# Designing a minibinder against a Pseudomonas cytoplasmic protein

The target is a cytoplasmic protein from Pseudomonas.

Target sequence: MSELKIFKWEENKRKQLRYIKPGDIFCFDLGQIGYGLGRVMTRNSLGHVVEIFKEVLDKPQITCSNFSRVGDPVILDSYSLFDRKTEGDWRIIAHDPNYTAPLEEPVRFIYGVANNRTEVDIFDNEYPSKSSPEELPRYSPKGDMQIKEIFIPMLAKCSE

Starting binder sequence: QSEEELIEELYKLLAKADSEEEILAIFEIFAKYLSLDEIHEVVKELLDKTGTELGKDLIKVFNEYYYYYYYQ

The two are predicted to dock like this:
């Protein structure tokens, strides 16, 4: 986290899908709550896997050097959020050139039905699922409203 | 005919598609009548509701279509 490349919010409104990369740091508009903060971990087949941080900013600018994850990584619909700009207001505001996603990230996504389910890690490696499908997140990209539904309750607790 | 009927037909055809080639053909047909954003929303709805094995093929082919036909 030593040498981030900084971009200004107002000058970096759109990012084409092919230029979003691991280590990109983004803000997203939460209305009167402020701005959420996160980092792109890796690209996958459905979009980009990201982590959301606890920090809620009053301006969409990096002001600290330490970030703590809240909740689990999610797959973003980066087509809609960053490239087409059809949902919310999500912008890349920094890039960490030294970032790489952790190889042992425990999160898994799930697809399939009944007895034919597949677990997928953040790198798109697939594993046969045990019969306990409970509560693994779907292997699907999430839009602005879905992300807000998941994270706003967690961010409200953290912001005390 | 109507936008709603086109969207429903697109959903049904994509839900039954069983190859990347078939998915691409469906996108090429419907892109004449629907925006890419509308087509993308149908793909997302399929992924959210069905969790289909075809899901990553749907997004993969959609992104390839988007890159080749609209970014270049």

All structures and outcomes here are computed predictions, and none has been tested by experiment.

## Y67->E

Q: What happens when Y67->E puts an acid on the binder's helix 4?

A: The edit is predicted to strengthen binding. The tyrosine lies against target R18 and hydrogen-bonds to its backbone. Glutamate keeps a backbone-mediated bond with R18, touches L17 and forms a salt bridge with R43, so negative charge seems to suit this basic patch. Nearby, binder Y66 replaces Y71 as the partner of target R14. This variant becomes the running best.

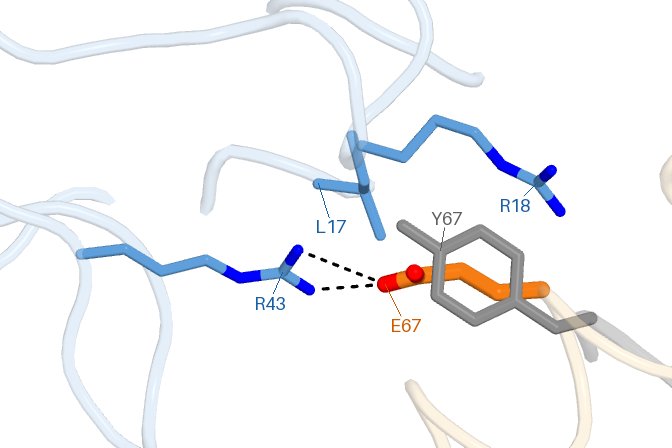
Y67->E beside target L17, R18 and R43, with the old side chain gray, the new one orange and target residues blue. Throughout, dashed lines are the polar contacts of just the one model drawn; the text follows the consensus of the predictions, so the two can differ.

## K56->L

Q: How does K56->L, earlier on helix 4, compare with the running best?

A: It is a predicted loss. Lysine lies along target Y111 and Y139, hydrogen-bonds to Y111 and pairs with E126. Leucine retains contact with both rings and adds L46, but that apparently fails to repay the missing polar bonds. K56 stays.

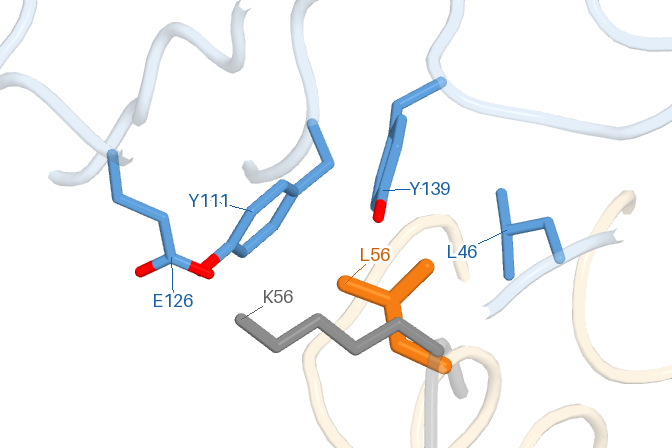
K56->L with target L46, Y111, E126 and Y139.

## Y71->D

Q: What does Y71->D do at the end of helix 4?

A: Predicted binding is about unchanged. Tyrosine rests on target Q16, R18 and D83, hydrogen-bonding to D83 and the L17 backbone. Aspartate instead bonds to Q16 and makes salt bridges with R14 and R18, but sits near the like-charged D83. Gains and costs may cancel, and Y71 is kept.

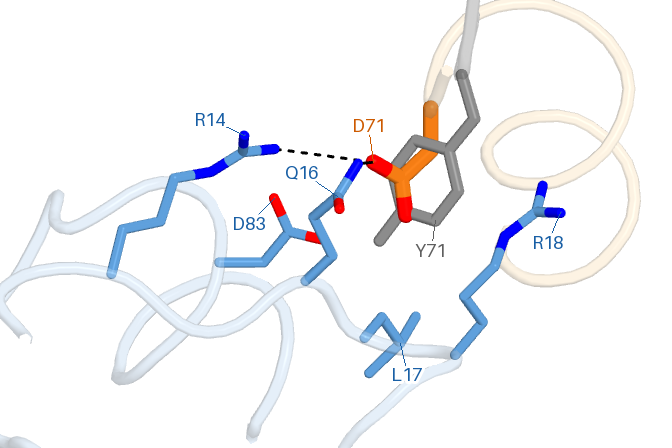
Y71->D among target R14, Q16, L17, R18 and D83.

## Y66->F and E67->M

Q: How do Y66->F and E67->M fare together on helix 4?

A: The pair brings a large predicted loss. Phenylalanine preserves the tyrosine's contact with target L17, Y79, D83 and R84, but has no hydroxyl for bonding to R14 and D83. Methionine touches L17, R18 and R43 without the salt bridge. Lost polar bonds are the likely cause, though the blame cannot be divided. Neither edit is kept.

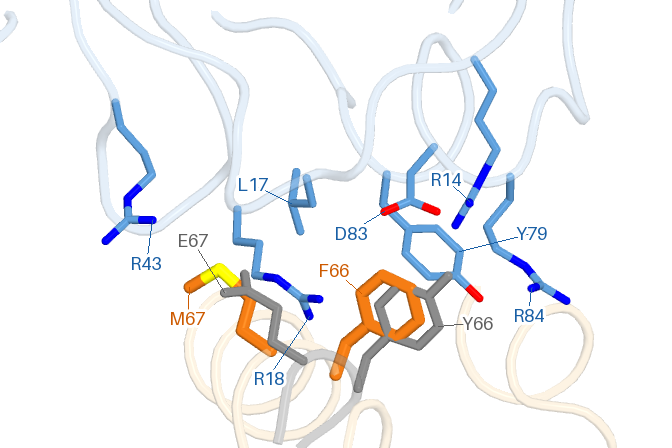
Y66->F and E67->M with target R14, L17, R18, R43, Y79, D83 and R84.

## Y66->M

Q: What follows from Y66->M on its own?

A: This edit is predicted to weaken binding greatly. The variant has no reliable placement on the target, so its contacts cannot be read. Methionine lacks both the ring that covers target L17, Y79, D83 and R84 and the hydroxyl that reaches R14 and D83, which may explain the result. Y66 stays.

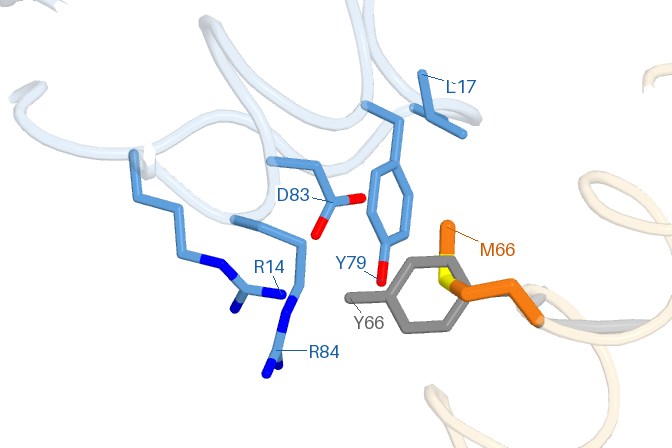
Y66->M near target R14, L17, Y79, D83 and R84.

## D37->S

Q: On the binder's helix 3, what is the effect of D37->S?

A: A large predicted loss follows, and the binder's position becomes uncertain. Aspartate hydrogen-bonds to target Y79 and forms a salt bridge with R84. Serine is shorter and neutral, so it probably cannot replace this anchor. D37 stays.

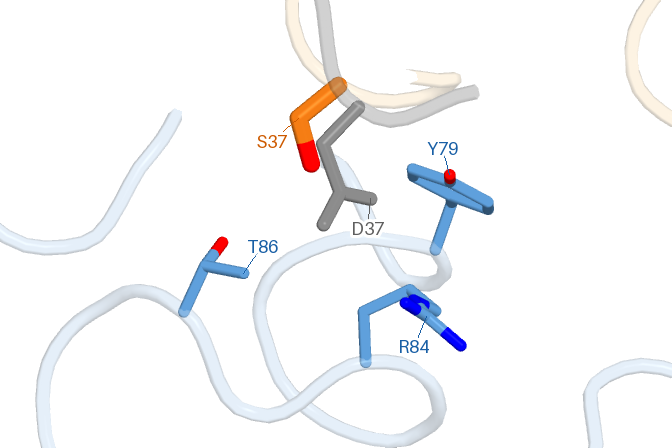
D37->S near target Y79, R84 and T86.

## D18->K

Q: What happens when D18->K reverses a charge in a binder loop?

A: The prediction hardly moves. Neither side chain makes lasting contact with the target, which probably explains the indifference. The edit is not adopted.

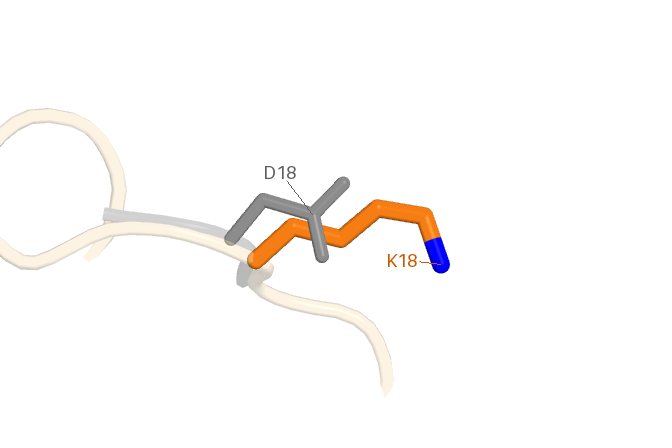
D18->K, with no target residue close enough to be drawn.

## Y66->N

Q: How does the binder respond to Y66->N, a smaller polar side chain on helix 4?

A: The result is a large predicted loss. Asparagine still touches target Y79 and hydrogen-bonds to D83, but gives up the tyrosine's contacts with R14, L17 and R84. Binder Y71 also loses its bonds to L17 and D83. A bond to D83 seems insufficient without the ring's breadth, and Y66 remains.

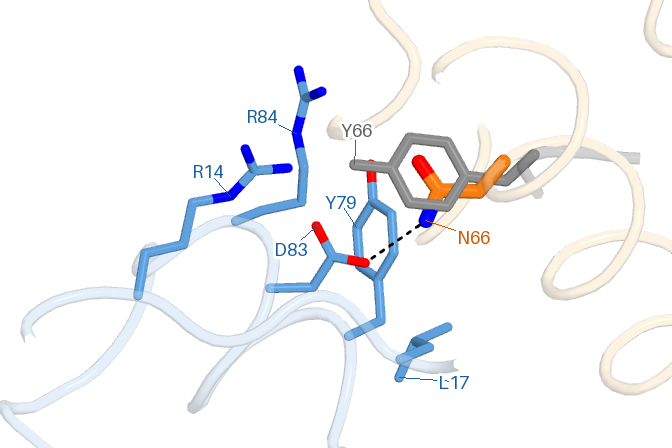
Y66->N with target R14, L17, Y79, D83 and R84.

## I59->R

Q: What does I59->R do in the middle of helix 4?

A: It is predicted to weaken binding sharply. Isoleucine sits against target L46. Arginine keeps that contact, adds S45 and forms a salt bridge with D77, while binder L47 and E67 lose contacts with target S140 and R18, respectively. The new contacts alone do not explain the loss, but a long, charged side chain may fit poorly beside L46. The edit is dropped.

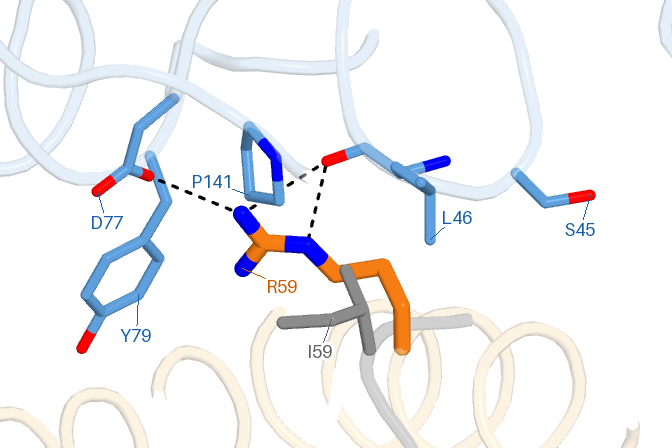
I59->R with target S45, L46, D77, Y79 and P141.

## K44->R

Q: What comes of K44->R, which exchanges basic residues on helix 3?

A: Predicted binding holds roughly level. Both side chains form salt bridges with target D77 and E87, and arginine also touches P141. Either positive group seems to suit these acids. The running best keeps K44.

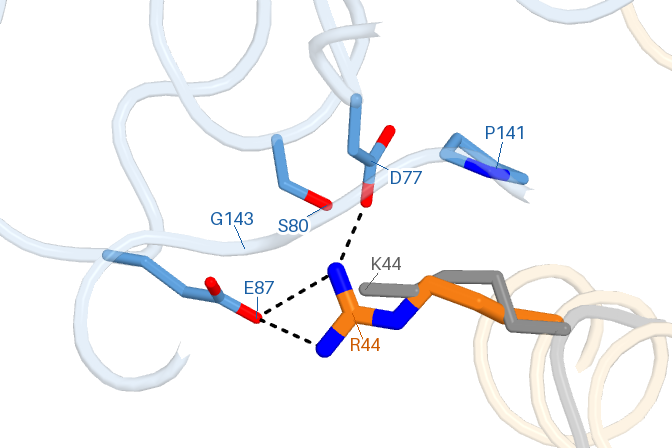
K44->R with target D77, S80, E87, P141 and G143.

## E53->Q

Q: How does E53->Q, near the start of helix 4, affect the design?

A: There is no clear predicted change. Glutamate only grazes target Y111, whereas glutamine hydrogen-bonds to it. An exposed bond may gain little over bonding to water. E53 is retained.

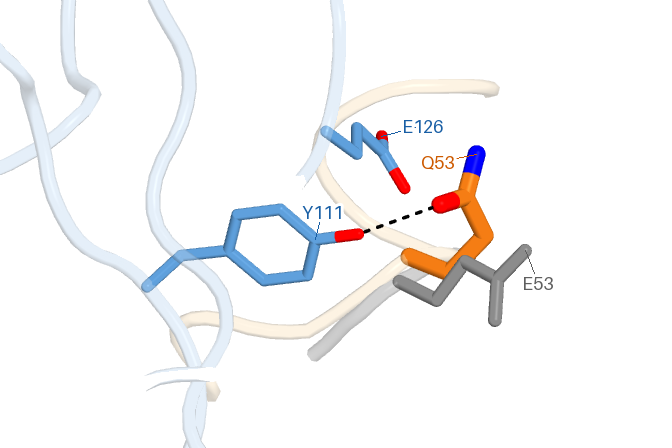
E53->Q near target Y111 and E126.

## N63->L

Q: What happens when N63->L places a hydrophobic residue on helix 4?

A: This is a predicted gain. Asparagine touches target L17, while leucine settles against L46 and Y79. Covering these nonpolar side chains plausibly outweighs the backbone-mediated bond lost between binder E67 and target R18. The variant becomes the running best, carrying E67 and L63.

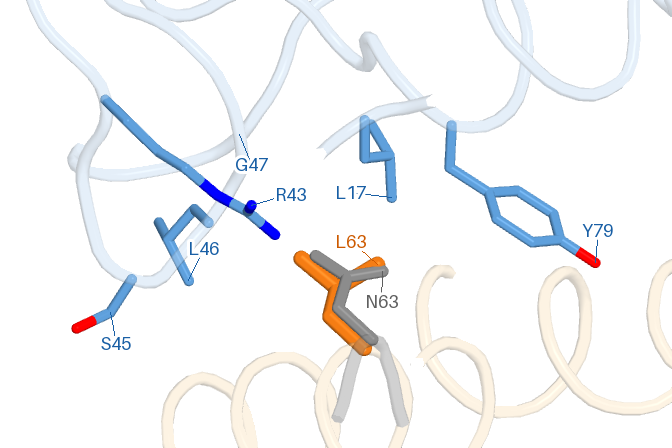
N63->L among target L17, R43, S45, L46, G47 and Y79.

## L36->P and I59->V

Q: What is the combined effect of L36->P on helix 3 and I59->V on helix 4?

A: Together they are predicted to strengthen binding. L36 scarcely reaches target Y79, but P36 takes part in a backbone hydrogen bond with it. The smaller V59 keeps the isoleucine's contact with target L46 and gives up P141. Binder D37 gains a backbone bond with Y79 and lies against R84, and binder H40 now hydrogen-bonds to target D77.

Helix 3 may be better seated, since proline often suits a helix's first turn, but neither edit can be credited alone. Both join the running best.

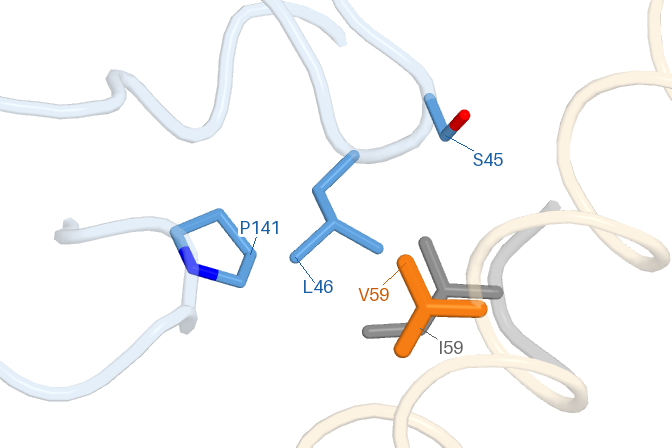
I59->V with target S45, L46 and P141.

## Y66->V

Q: How does Y66->V perform in the running best?

A: It produces a large predicted loss. Valine reaches only target Y79, abandoning the tyrosine's contacts with L17, D83 and R84. Binder P36 and D37 also lose their backbone bonds with Y79. The site appears to need both reach and a polar tip, so Y66 stays.

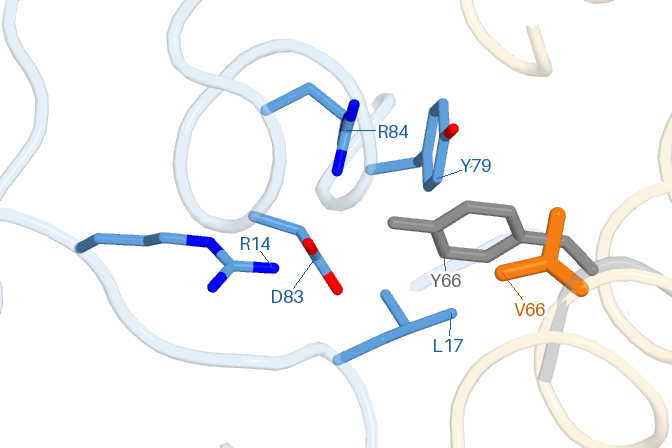
Y66->V with target R14, L17, Y79, D83 and R84.

## H40->K

Q: What does H40->K do on helix 3?

A: The edit is predicted to weaken binding severely, leaving no dependable model of the complex. Histidine rests against target Y79 and hydrogen-bonds to D77. Lysine could in principle pair with that acid, but may lack the compact, flat shape that fits here. H40 is kept.

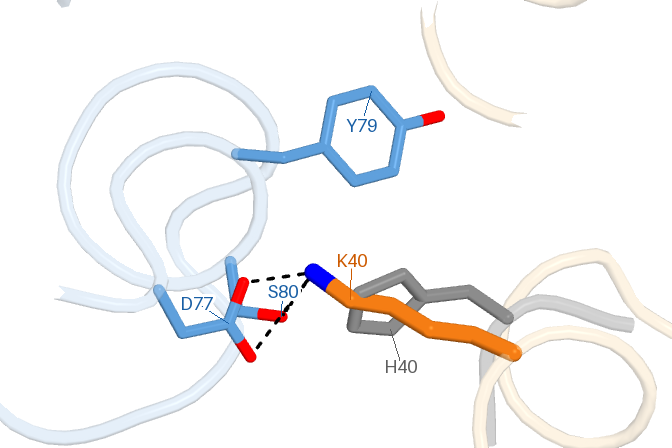
H40->K near target D77, Y79 and S80.

## L47->F

Q: What happens when L47->F enlarges a side chain on helix 3?

A: The outcome is a predicted loss. Leucine touches target S140, and phenylalanine extends to P141 as well. Binder T52 gains contact with target Y111 and Y139, but hydrogen bonds vanish from binder H40 to target D77 and from binder D48 to target S140. The ring may nudge the helix out of place. L47 stays.

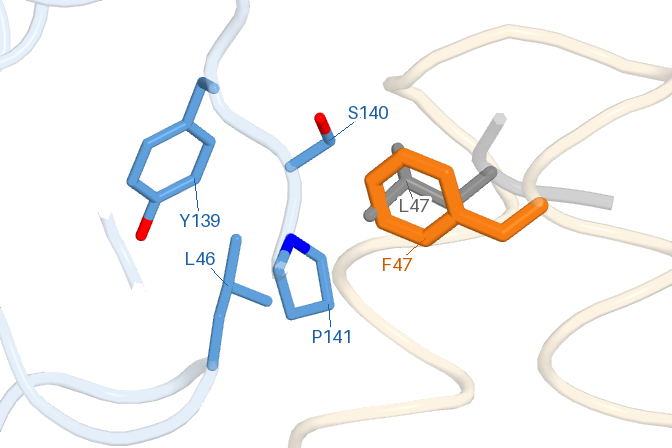
L47->F with target L46, Y139, S140 and P141.

## F62->I

Q: How does F62->I, a swap of hydrophobic residues on helix 4, turn out?

A: It gives a large predicted loss. Phenylalanine lies against target Y79, while isoleucine has no consistent target contact. The binder shifts, breaking the backbone bond between its G51 and target G112 and bringing its E41 near the like-charged target D77 and E87. The ring seems to help fix the binder's position, and F62 is retained.

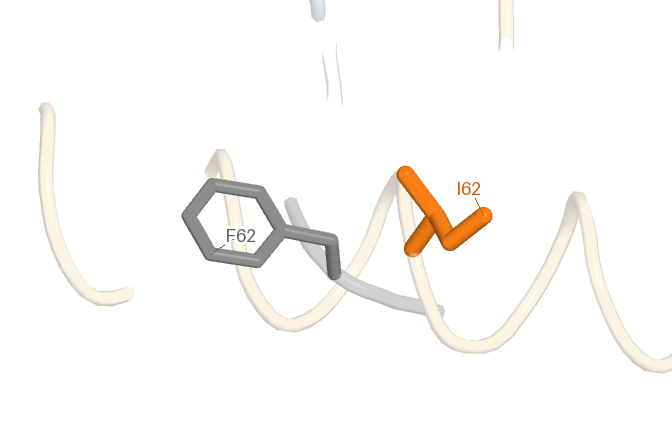
F62->I with the old binder overlaid on the new pose and no target residue near enough to be drawn.

## D37->F

Q: What is the effect of D37->F on helix 3?

A: Binding is predicted to weaken greatly. Phenylalanine touches target T86 but loses the aspartate's hydrogen bonds to Y79 and salt bridge with R84. Binder H40 also loses its bond to target D77. Together with the serine variant, this suggests that the site needs the acid. D37 stays.

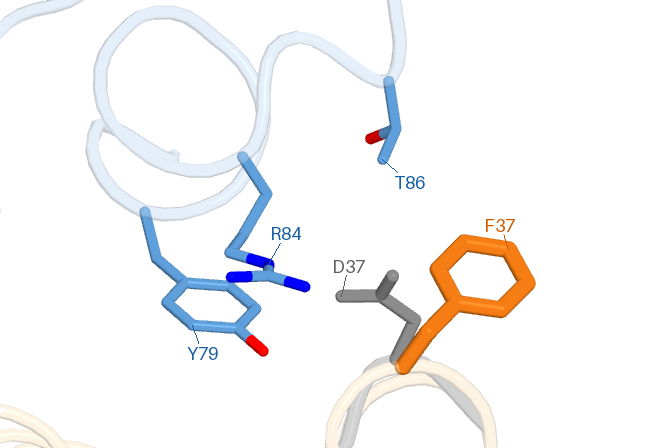
D37->F with target Y79, R84 and T86.

## H40->F

Q: How does H40->F, which trades one ring for another on helix 3, fare?

A: Here the predicted loss is large. Phenylalanine keeps contact with target Y79 but cannot hydrogen-bond to D77, and binder P36 and D37 lose their backbone bonds with Y79. Taken with the lysine variant, this suggests a need for ring shape and polarity together. H40 remains.

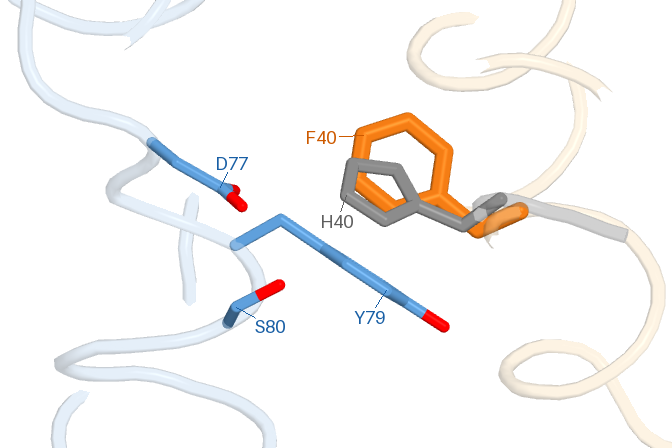
H40->F with target D77, Y79 and S80.

## The overall best design

The best design carries L36->P, I59->V, N63->L and Y67->E. It shows a large predicted gain over the start, and its interface is modelled with confidence.

Final binder sequence: QSEEELIEELYKLLAKADSEEEILAIFEIFAKYLSPDEIHEVVKELLDKTGTELGKDLVKVFLEYYEYYYYQ

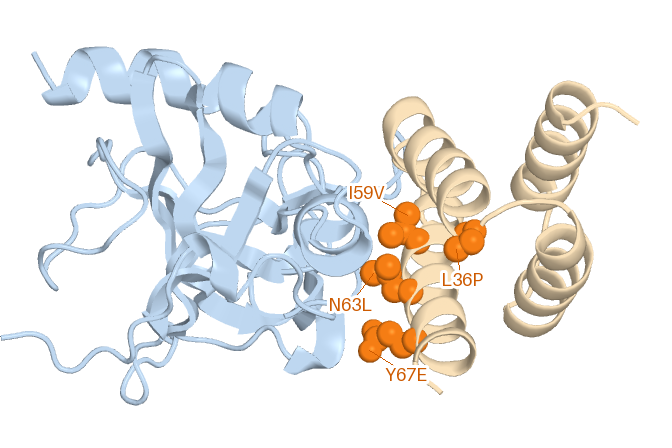
The final complex, with the target pale blue, the binder pale orange and side chains that differ from the start as orange spheres.

## What this target wants from a binder

The predictions favor surrounding target Y79 with binder helices 3 and 4. Helix 3 supplies an acid at 37 for target Y79 and R84, and histidine at 40 for Y79 and D77. Helix 4 supplies an aromatic ring at 62, leucine at 63 for target L46 and Y79, and tyrosine at 66, which spans L17, Y79 and R84 while bonding to D83. Position 59 suits a compact hydrophobic residue against target L46, with valine favored in combination with proline at 36.

Around this core, the predictions favor glutamate at binder position 67 for target R43, either lysine or arginine at 44 for target D77, and lysine over leucine at 56 beside target Y111 and Y139. Binder positions 18, 53 and 71 tolerate the replacements tried.

The predictions disfavor removing the charge at binder position 37, replacing H40 or Y66, losing the ring at 62, and putting arginine at 59 or phenylalanine at 47. Added contacts alone do not ensure a predicted gain, especially when existing hydrogen bonds are lost in exchange.